Shaping a minibinder against a Moraxella SCP2 domain-containing protein

How does a small helical protein grip a surface made largely of methionine, isoleucine, valine and phenylalanine? Such side chains offer no hydrogen bonds to steer a partner, and the few polar groups among them must give up water if they are covered. This is the problem posed by our site on an SCP2 domain-containing protein from Moraxella.

The target sequence, which may be one domain of the protein: MAQFLSQAWFDEVAALNAQSDELNLPPSLDSLVLNATVEQGTPTLLHLRGGKIHQGHTDDAVSTIIIDGDTLSNIIKTGDTSLAIEAFMMGKIRVDGDMSAVMALQSAKPSPEQKALFKQILAITEF

The starting binder, 65 residues long: QKPISRRDIYRTIRKITSRDIDGVPAERLIEMAVEELGPDAHPRDVRFILKGVIIENFIDSFKKD

In silico complex, binder last:
């Protein structure tokens, strides 16, 4: 178990990424590079690439999602997606980037393999 | 004049995006929403809520049935 967004957590996520097989993602999700900034005291930087979570920002991301850390934890723990739109309306989730980049998320559909990887990550995560 | 509520905008965008809109540009979706909501709907507010709905749908796609 590792604290969400700690260095130990990123190390565990990296180990799970390396052990995972090909995710068999649709092209729109496979090619998607997205930064995230999680605001919880000192901001935590991460990015999504090829359906996997990586530490830090990258220069080739199409957009950056800025999200309040407590908000992100609550969405993940409860699985309640209605918390996402509510948080967005309150400014606790923000998007920095081109609208066309955000539209790329509309057609993104995760594979069973990607869902399995995310479940493994949740299993080692402590909030 | 009563302003169009964020709830009204959200409902309209959810309705529009629940259809097969693959390949439809964002500006087209905004136009469709404003046409349905009426002239008092500000395109900036519609654009803002559209971003939120896209993010919500993306997160929801990771859930099991």

Every structure here is computed, and what each change does is deduced from how a model rates the predicted interface, with nothing measured.

At the start, the binder's third helix lies along the site, running from the target's Phe88 and Met99 to its Pro110 and Phe118, while the first helix touches the target's Ile85 and Met89. Each mutant is built on the best design so far and compared with it, and swaps always refer to binder residues.

We begin with K51E and V53I, and predicted affinity decreases. The binder's Lys51 had rested against the target's Phe88 and Met99, while Val53 only grazed Ile85. Glutamate brings a shorter chain and the opposite charge to that greasy patch, a possible cause, but the mutant has no reliable pose to check.

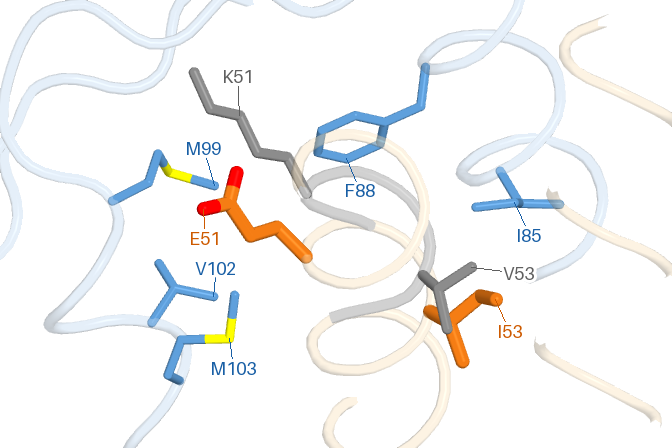
K51E and V53I near the target's Ile85, Phe88 and Met99, with old side chains in gray, new ones in orange and target residues in blue. The close-ups each come from a single predicted structure, whose polar contacts are dashed; a bond that most other predictions lack is treated as absent in the text.

With R6W and I49F, the modelled interaction gets much weaker. Both original residues met the target's Met89: Arg6 by a hydrogen bond to its backbone, Ile49 by packing. Tryptophan may be unable to reproduce that bond, or the rings may crowd the spot; the placement is too uncertain to tell.

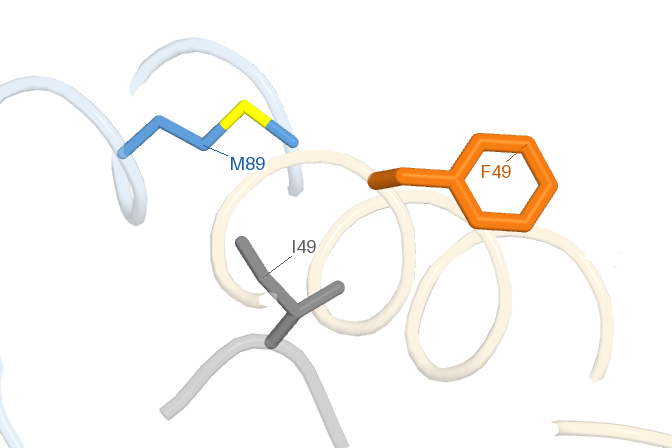
I49F beside the target's Met89, laid onto the earlier design's pose.

Combining F48Q and I55R is predicted to impair binding severely, and the model cannot settle on a pose. The binder's Phe48 had covered the target's Phe88 and Met89, and Ile55 its Phe88 and Val95. Burying a charged arginine among those side chains is probably costly, though glutamine may contribute too.

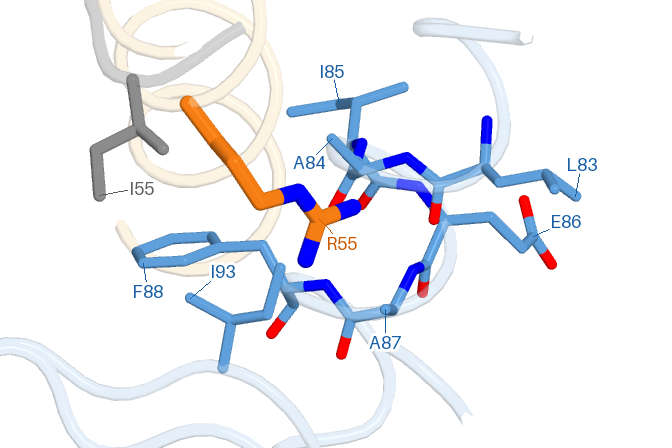
I55R laid onto the earlier design's pose, near the target's Ile85, Phe88 and Ile93.

The trio Q1N, K51T and I54L is expected to hurt. The binder's Gln1 had no steady contact, whereas Ile54 lay against the target's Val102, Met103, Leu105 and Gln106. Threonine lacks lysine's reach toward the target's Phe88 and Met99, but with no dependable pose this explanation stays tentative.

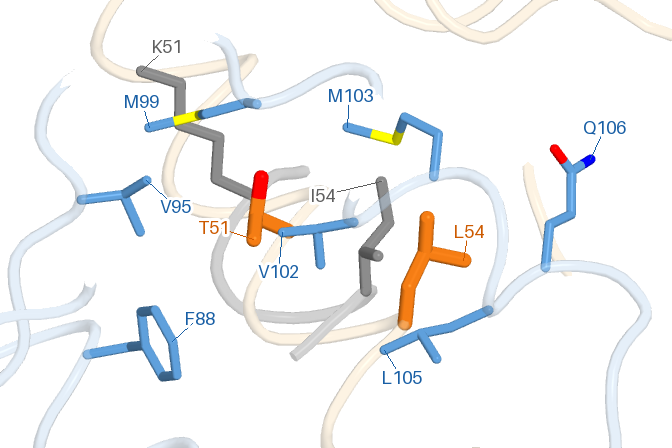
I54L and K51T with the target's Phe88, Met99, Val102 and Met103.

R47K with F62W leaves predicted affinity about the same. The binder's Lys47 leans on the target's Met99, which arginine had only brushed, and Trp62 meets the same target residues as phenylalanine did: Pro110, Gln114 and Phe118. The larger ring seems to fit without adding much. The starting design stays in place.

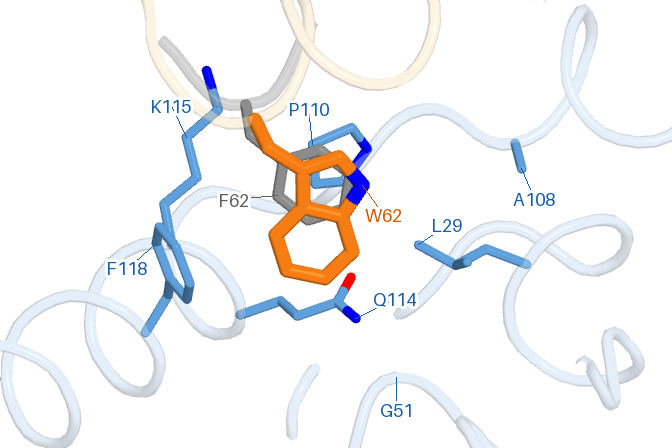
F62W among the target's Pro110, Gln114 and Phe118.

Together, R6Y, K51R and E56Y are computed to be highly unfavorable. The binder's Glu56 had touched the target's Ile85, and the new contacts cannot be trusted. This mutant again removes Arg6, with its hydrogen bond to the target's Met89, making that swap a suspect among the three.

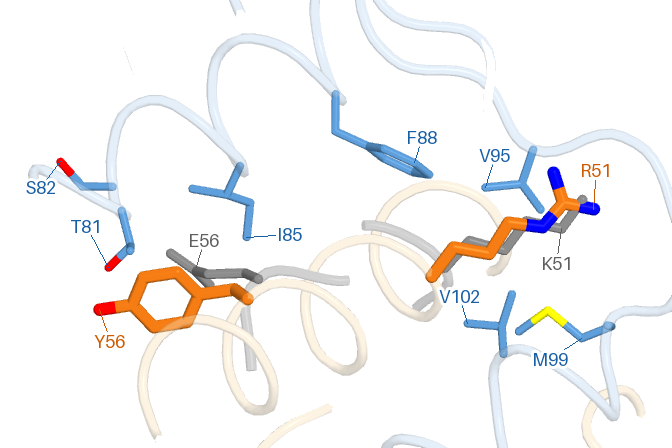
K51R and E56Y with the target's Thr81, Ile85, Phe88 and Met99.

When E56Y is joined by F62W and K63F, predicted affinity increases. The binder's Lys63 had touched only the target's Gly79, hydrogen bonding to its backbone. Phe63 gives up that bond but nestles among Ile75, Ile76, Gly79, Thr81 and Phe118, a largely nonpolar patch suited to a ring. The binder's Tyr56 spans the target's Thr81 and Ile85, Asp60 gains a hydrogen bond to that threonine, and Trp62 keeps the old ring's partners. The added burial plausibly explains the gain, and all three swaps carry forward.

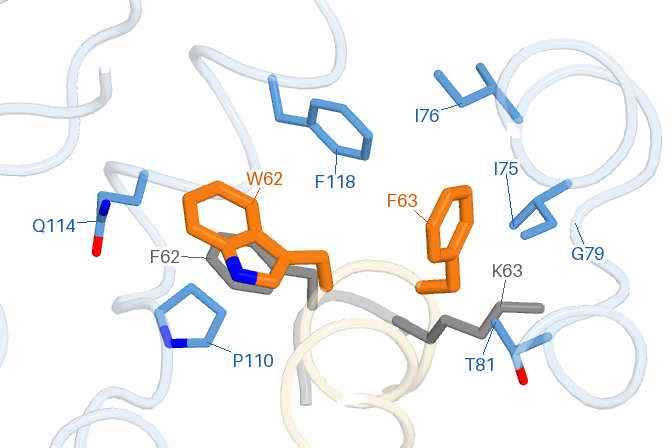
F62W and K63F with the target's Ile75, Ile76, Pro110 and Phe118.

R47P and F48A make the modelled interaction much stronger. Both actually reduce local contact: the binder's Pro47 now only skims the target's Met99, and Ala48 its Phe88. Meanwhile, on the binder's first helix, Ile9 reaches the target's Met89, and Ile13 its Ile85 and Phe88. Less bulk may let that helix settle closer, or proline may steady the beginning of the third helix. This becomes the best design so far.

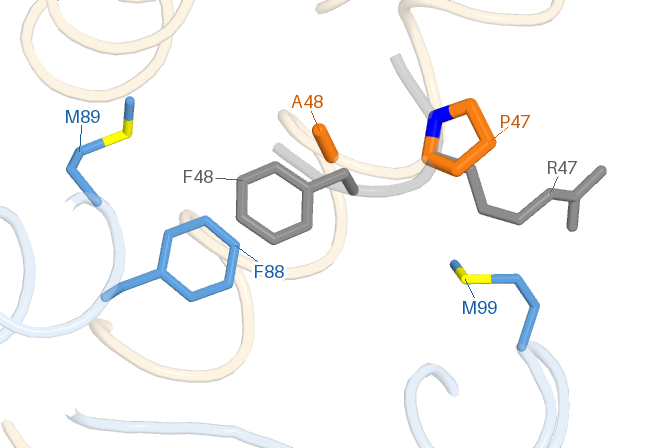
F48A and R47P beside the target's Phe88, Met89 and Met99.

Next come I54Y, F63L and K64F, and predicted affinity decreases sharply. The binder's Tyr54 reaches the target's Met99 but loses Val102 and Leu105, suggesting that the ring cannot sit where isoleucine did. Leu63 retains only the target's Ile75 and Ile76, and Phe64 lies against the target's Lys115 without the former backbone hydrogen bond. Any of these losses could matter.

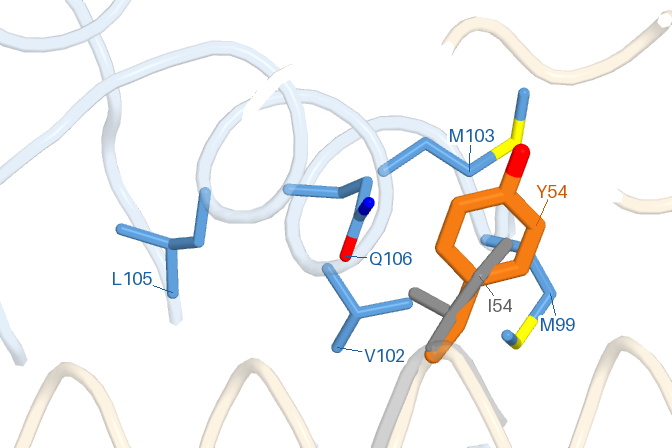
I54Y with the target's Met99, Val102, Met103 and Leu105.

A26F, I30L and I54T have essentially no predicted effect. The binder's Phe26 adds the target's Met99 and Val102 to alanine's partners, while Leu30 and Thr54 both let go of the target's Met103. Gains and losses may cancel, and the swaps are not kept.

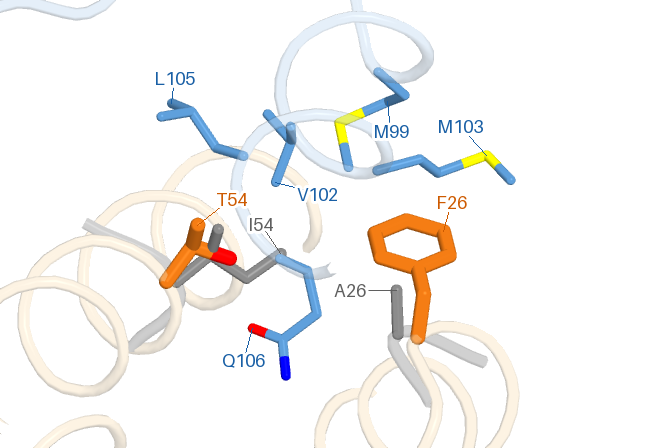
I54T and A26F near the target's Met99, Val102 and Met103.

The pair A26D and N57F is expected to hurt considerably. The binder's Asp26 puts a charge against the target's Met103 and loses touch with Gln106. Phe57 lies on the target's Gln106 and Lys109 but cannot make asparagine's hydrogen bond to Gln106. Each swap appears to mismatch the polarity of its surroundings.

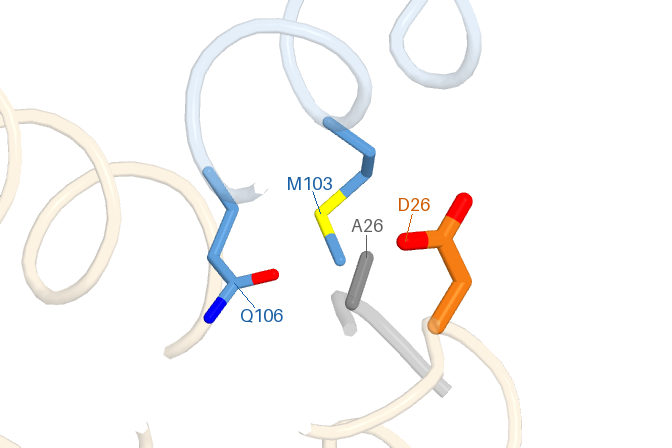
A26D beside the target's Met103 and Gln106.

Introducing R14Y, K51W and G52Y is predicted to impair binding greatly, leaving no credible pose. The binder's Arg14 had lain on the target's Ile85, Lys51 on its Phe88, Met99 and Val102, and Gly52 just beside Phe88. Rigid rings may simply not fit where flexible chains and a glycine sat.

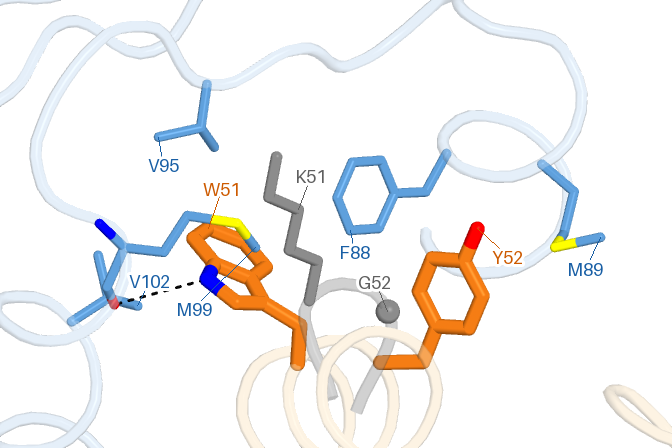
K51W and G52Y near the target's Phe88, Met89, Met99 and Val102.

With D22W, S61D and W62I, predicted affinity falls steeply. The binder's Trp22 spreads over the target's Gln106, Ala108, Lys109 and Pro110, but forfeits aspartate's salt bridge to Lys109. Asp61 forms a new one with the target's Lys115, and Ile62 trades the target's Gln114 for Lys115. The new contacts apparently cannot offset losing the old bridge, the ring at 62, or both.

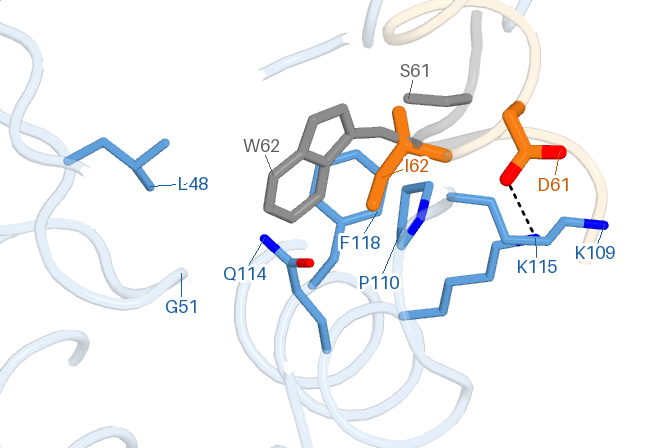
W62I and S61D with the target's Lys109, Pro110, Lys115 and Phe118.

On the first helix, R6E, Y10L and R14N are computed to be strongly unfavorable. The binder's Glu6 loses the hydrogen bond to the target's Met89 backbone, Leu10 keeps Met89 but leaves Ile85, and Asn14 hardly reaches Ile85. All three side chains are smaller, which likely loosens this helix's hold.

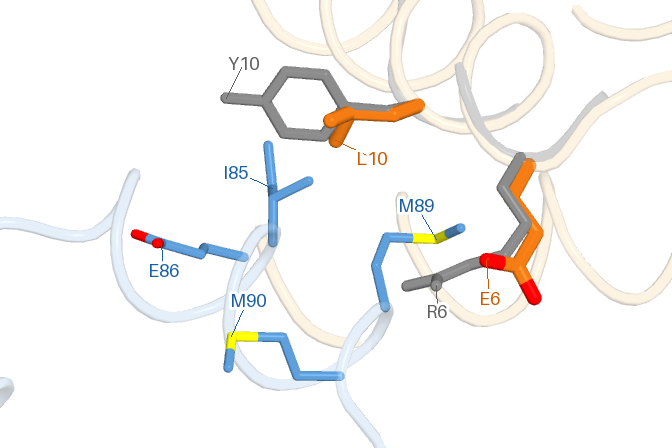
Y10L and R6E beside the target's Ile85, Glu86 and Met89.

The modelled interaction gets far weaker with D22R and I55M. The binder's Arg22 replaces a salt bridge to the target's Lys109 with a like charge and makes no steady contact. Ile55 had sat snugly on the target's Phe88, Ile93 and Val95, whereas methionine leaves Phe88 and touches its neighbors only lightly. Being nonpolar may not be enough here.

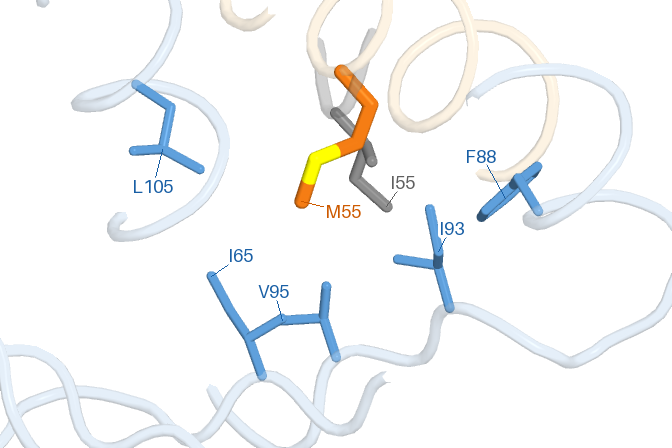
I55M among the target's Ile65, Phe88, Ile93, Val95 and Leu105.

A26V with N57Q is predicted to improve binding. The binder's Val26 stays on the target's Met103, and its backbone now hydrogen bonds to Gln106. Gln57 preserves asparagine's bond to that same glutamine and also reaches the target's Lys109, though the binder's Asp22 no longer lies against that lysine. Elsewhere, the binder's Arg14 gains a salt bridge to the target's Glu86. Slightly larger side chains of unchanged polarity seem to suit this edge, and both are kept.

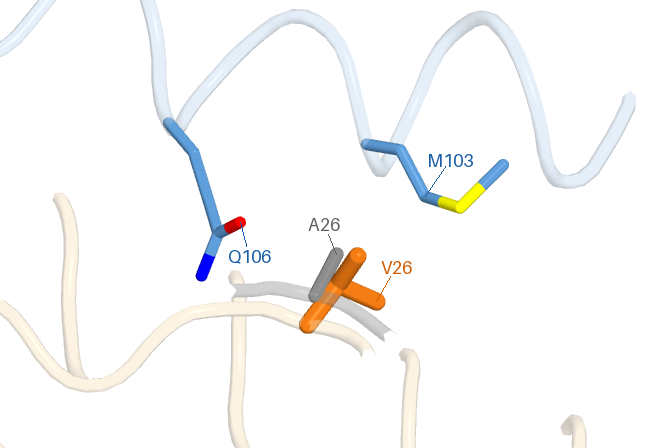
A26V beside the target's Met103 and Gln106.

A33I, A48F and I54L are computed to be roughly neutral, and are set aside. The binder's residue 33 has no steady contact either way, Phe48 returns to the target's Phe88 and Met89, and Leu54 exchanges the target's Leu105 for Gln106. That the ring returns without evident cost cautions against crediting the earlier large gain to alanine alone.

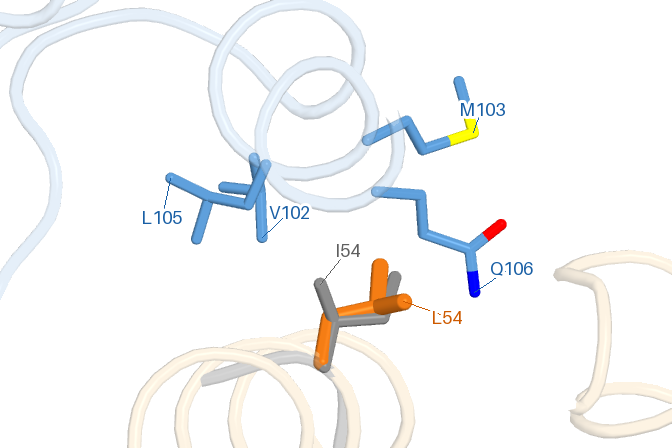
I54L with the target's Val102, Met103, Leu105 and Gln106.

V53I and I54L likewise make little difference to predicted affinity. The binder's residue 53 stays clear of the target, and Leu54 again holds the target's Val102 and Met103 while shifting from Leu105 to Gln106. The two isomers appear interchangeable here, and the best design so far stands.

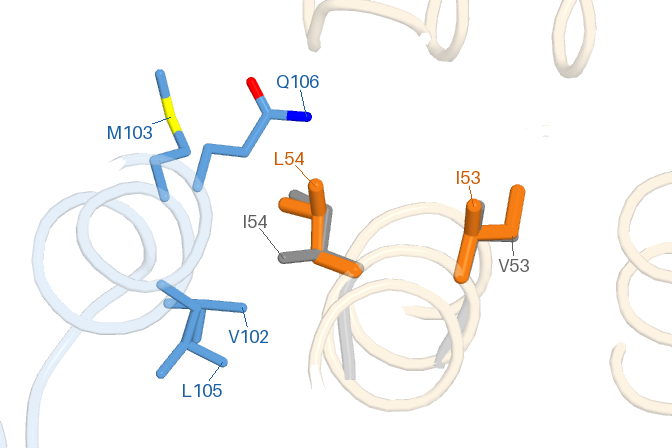
I54L and V53I near the target's Val102, Met103, Leu105 and Gln106.

Pairing K51R with I54L leaves the modelled interaction about as strong as before. The binder's Arg51 keeps lysine's contacts with the target's Phe88, Met99 and Val102 and adds hydrogen bonds to the backbone of Val95 and Gly97, while Leu54 shifts as it did previously. The extra bonds may only repay the cost of shedding water. Neither swap is kept.

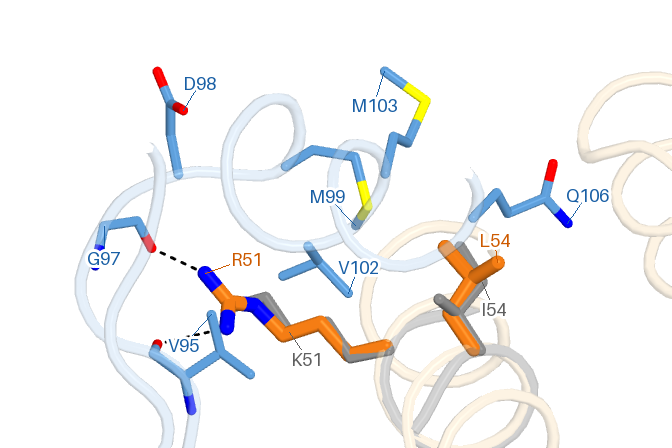
K51R and I54L with the target's Val95, Gly97, Met99 and Val102.

The best design overall carries A26V, R47P, F48A, E56Y, N57Q, F62W and K63F. Its interface is confidently modelled, and it is predicted to bind far better than the start.

Its sequence: QKPISRRDIYRTIRKITSRDIDGVPVERLIEMAVEELGPDAHPRDVPAILKGVIIYQFIDSWFKD

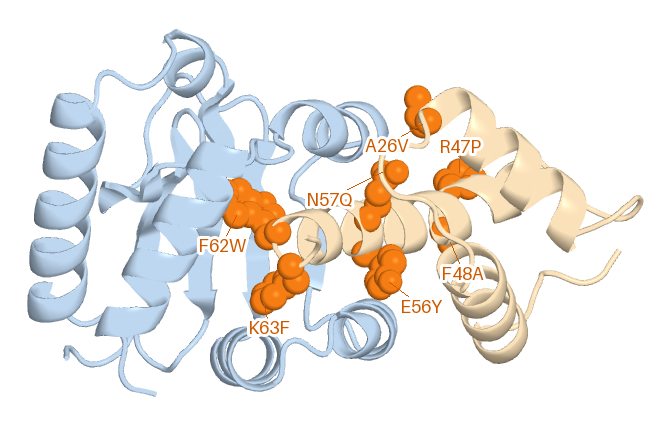
The final complex, with the target in pale blue, the binder in pale orange and side chains that differ from the start as orange spheres.

Since swaps always came in groups, preferences at single positions remain inferences. The predictions favor a nonpolar face on the binder's third helix, with Ile55 against the target's Phe88, Ile93 and Val95, and Phe58 against its Leu34, Ile65, Leu105 and Ala108. Binder position 54 suits a compact side chain such as isoleucine or leucine on the target's Val102 and Met103, and position 51 a long, flexible, positive one. Aromatic rings are favored at binder position 56, over the target's Thr81 and Ile85, at 62, beside Pro110 and Phe118, and at 63, among Ile75, Ile76 and Phe118.

Around that core, the predictions favor keeping the binder's Arg6, Tyr10 and Arg14 along the target's Ile85, Glu86 and Met89, along with Pro47 and Ala48 nearby. They also favor Asp22 in the binder's loop, Val26 on the target's Met103, an amide at 57 for the target's Gln106, and Asp60 for its Thr81. They argue against charge at binder positions 26 and 55, methionine at 55, rings at 51, 52, 54 and 57, and giving up the rings at 62 and 63.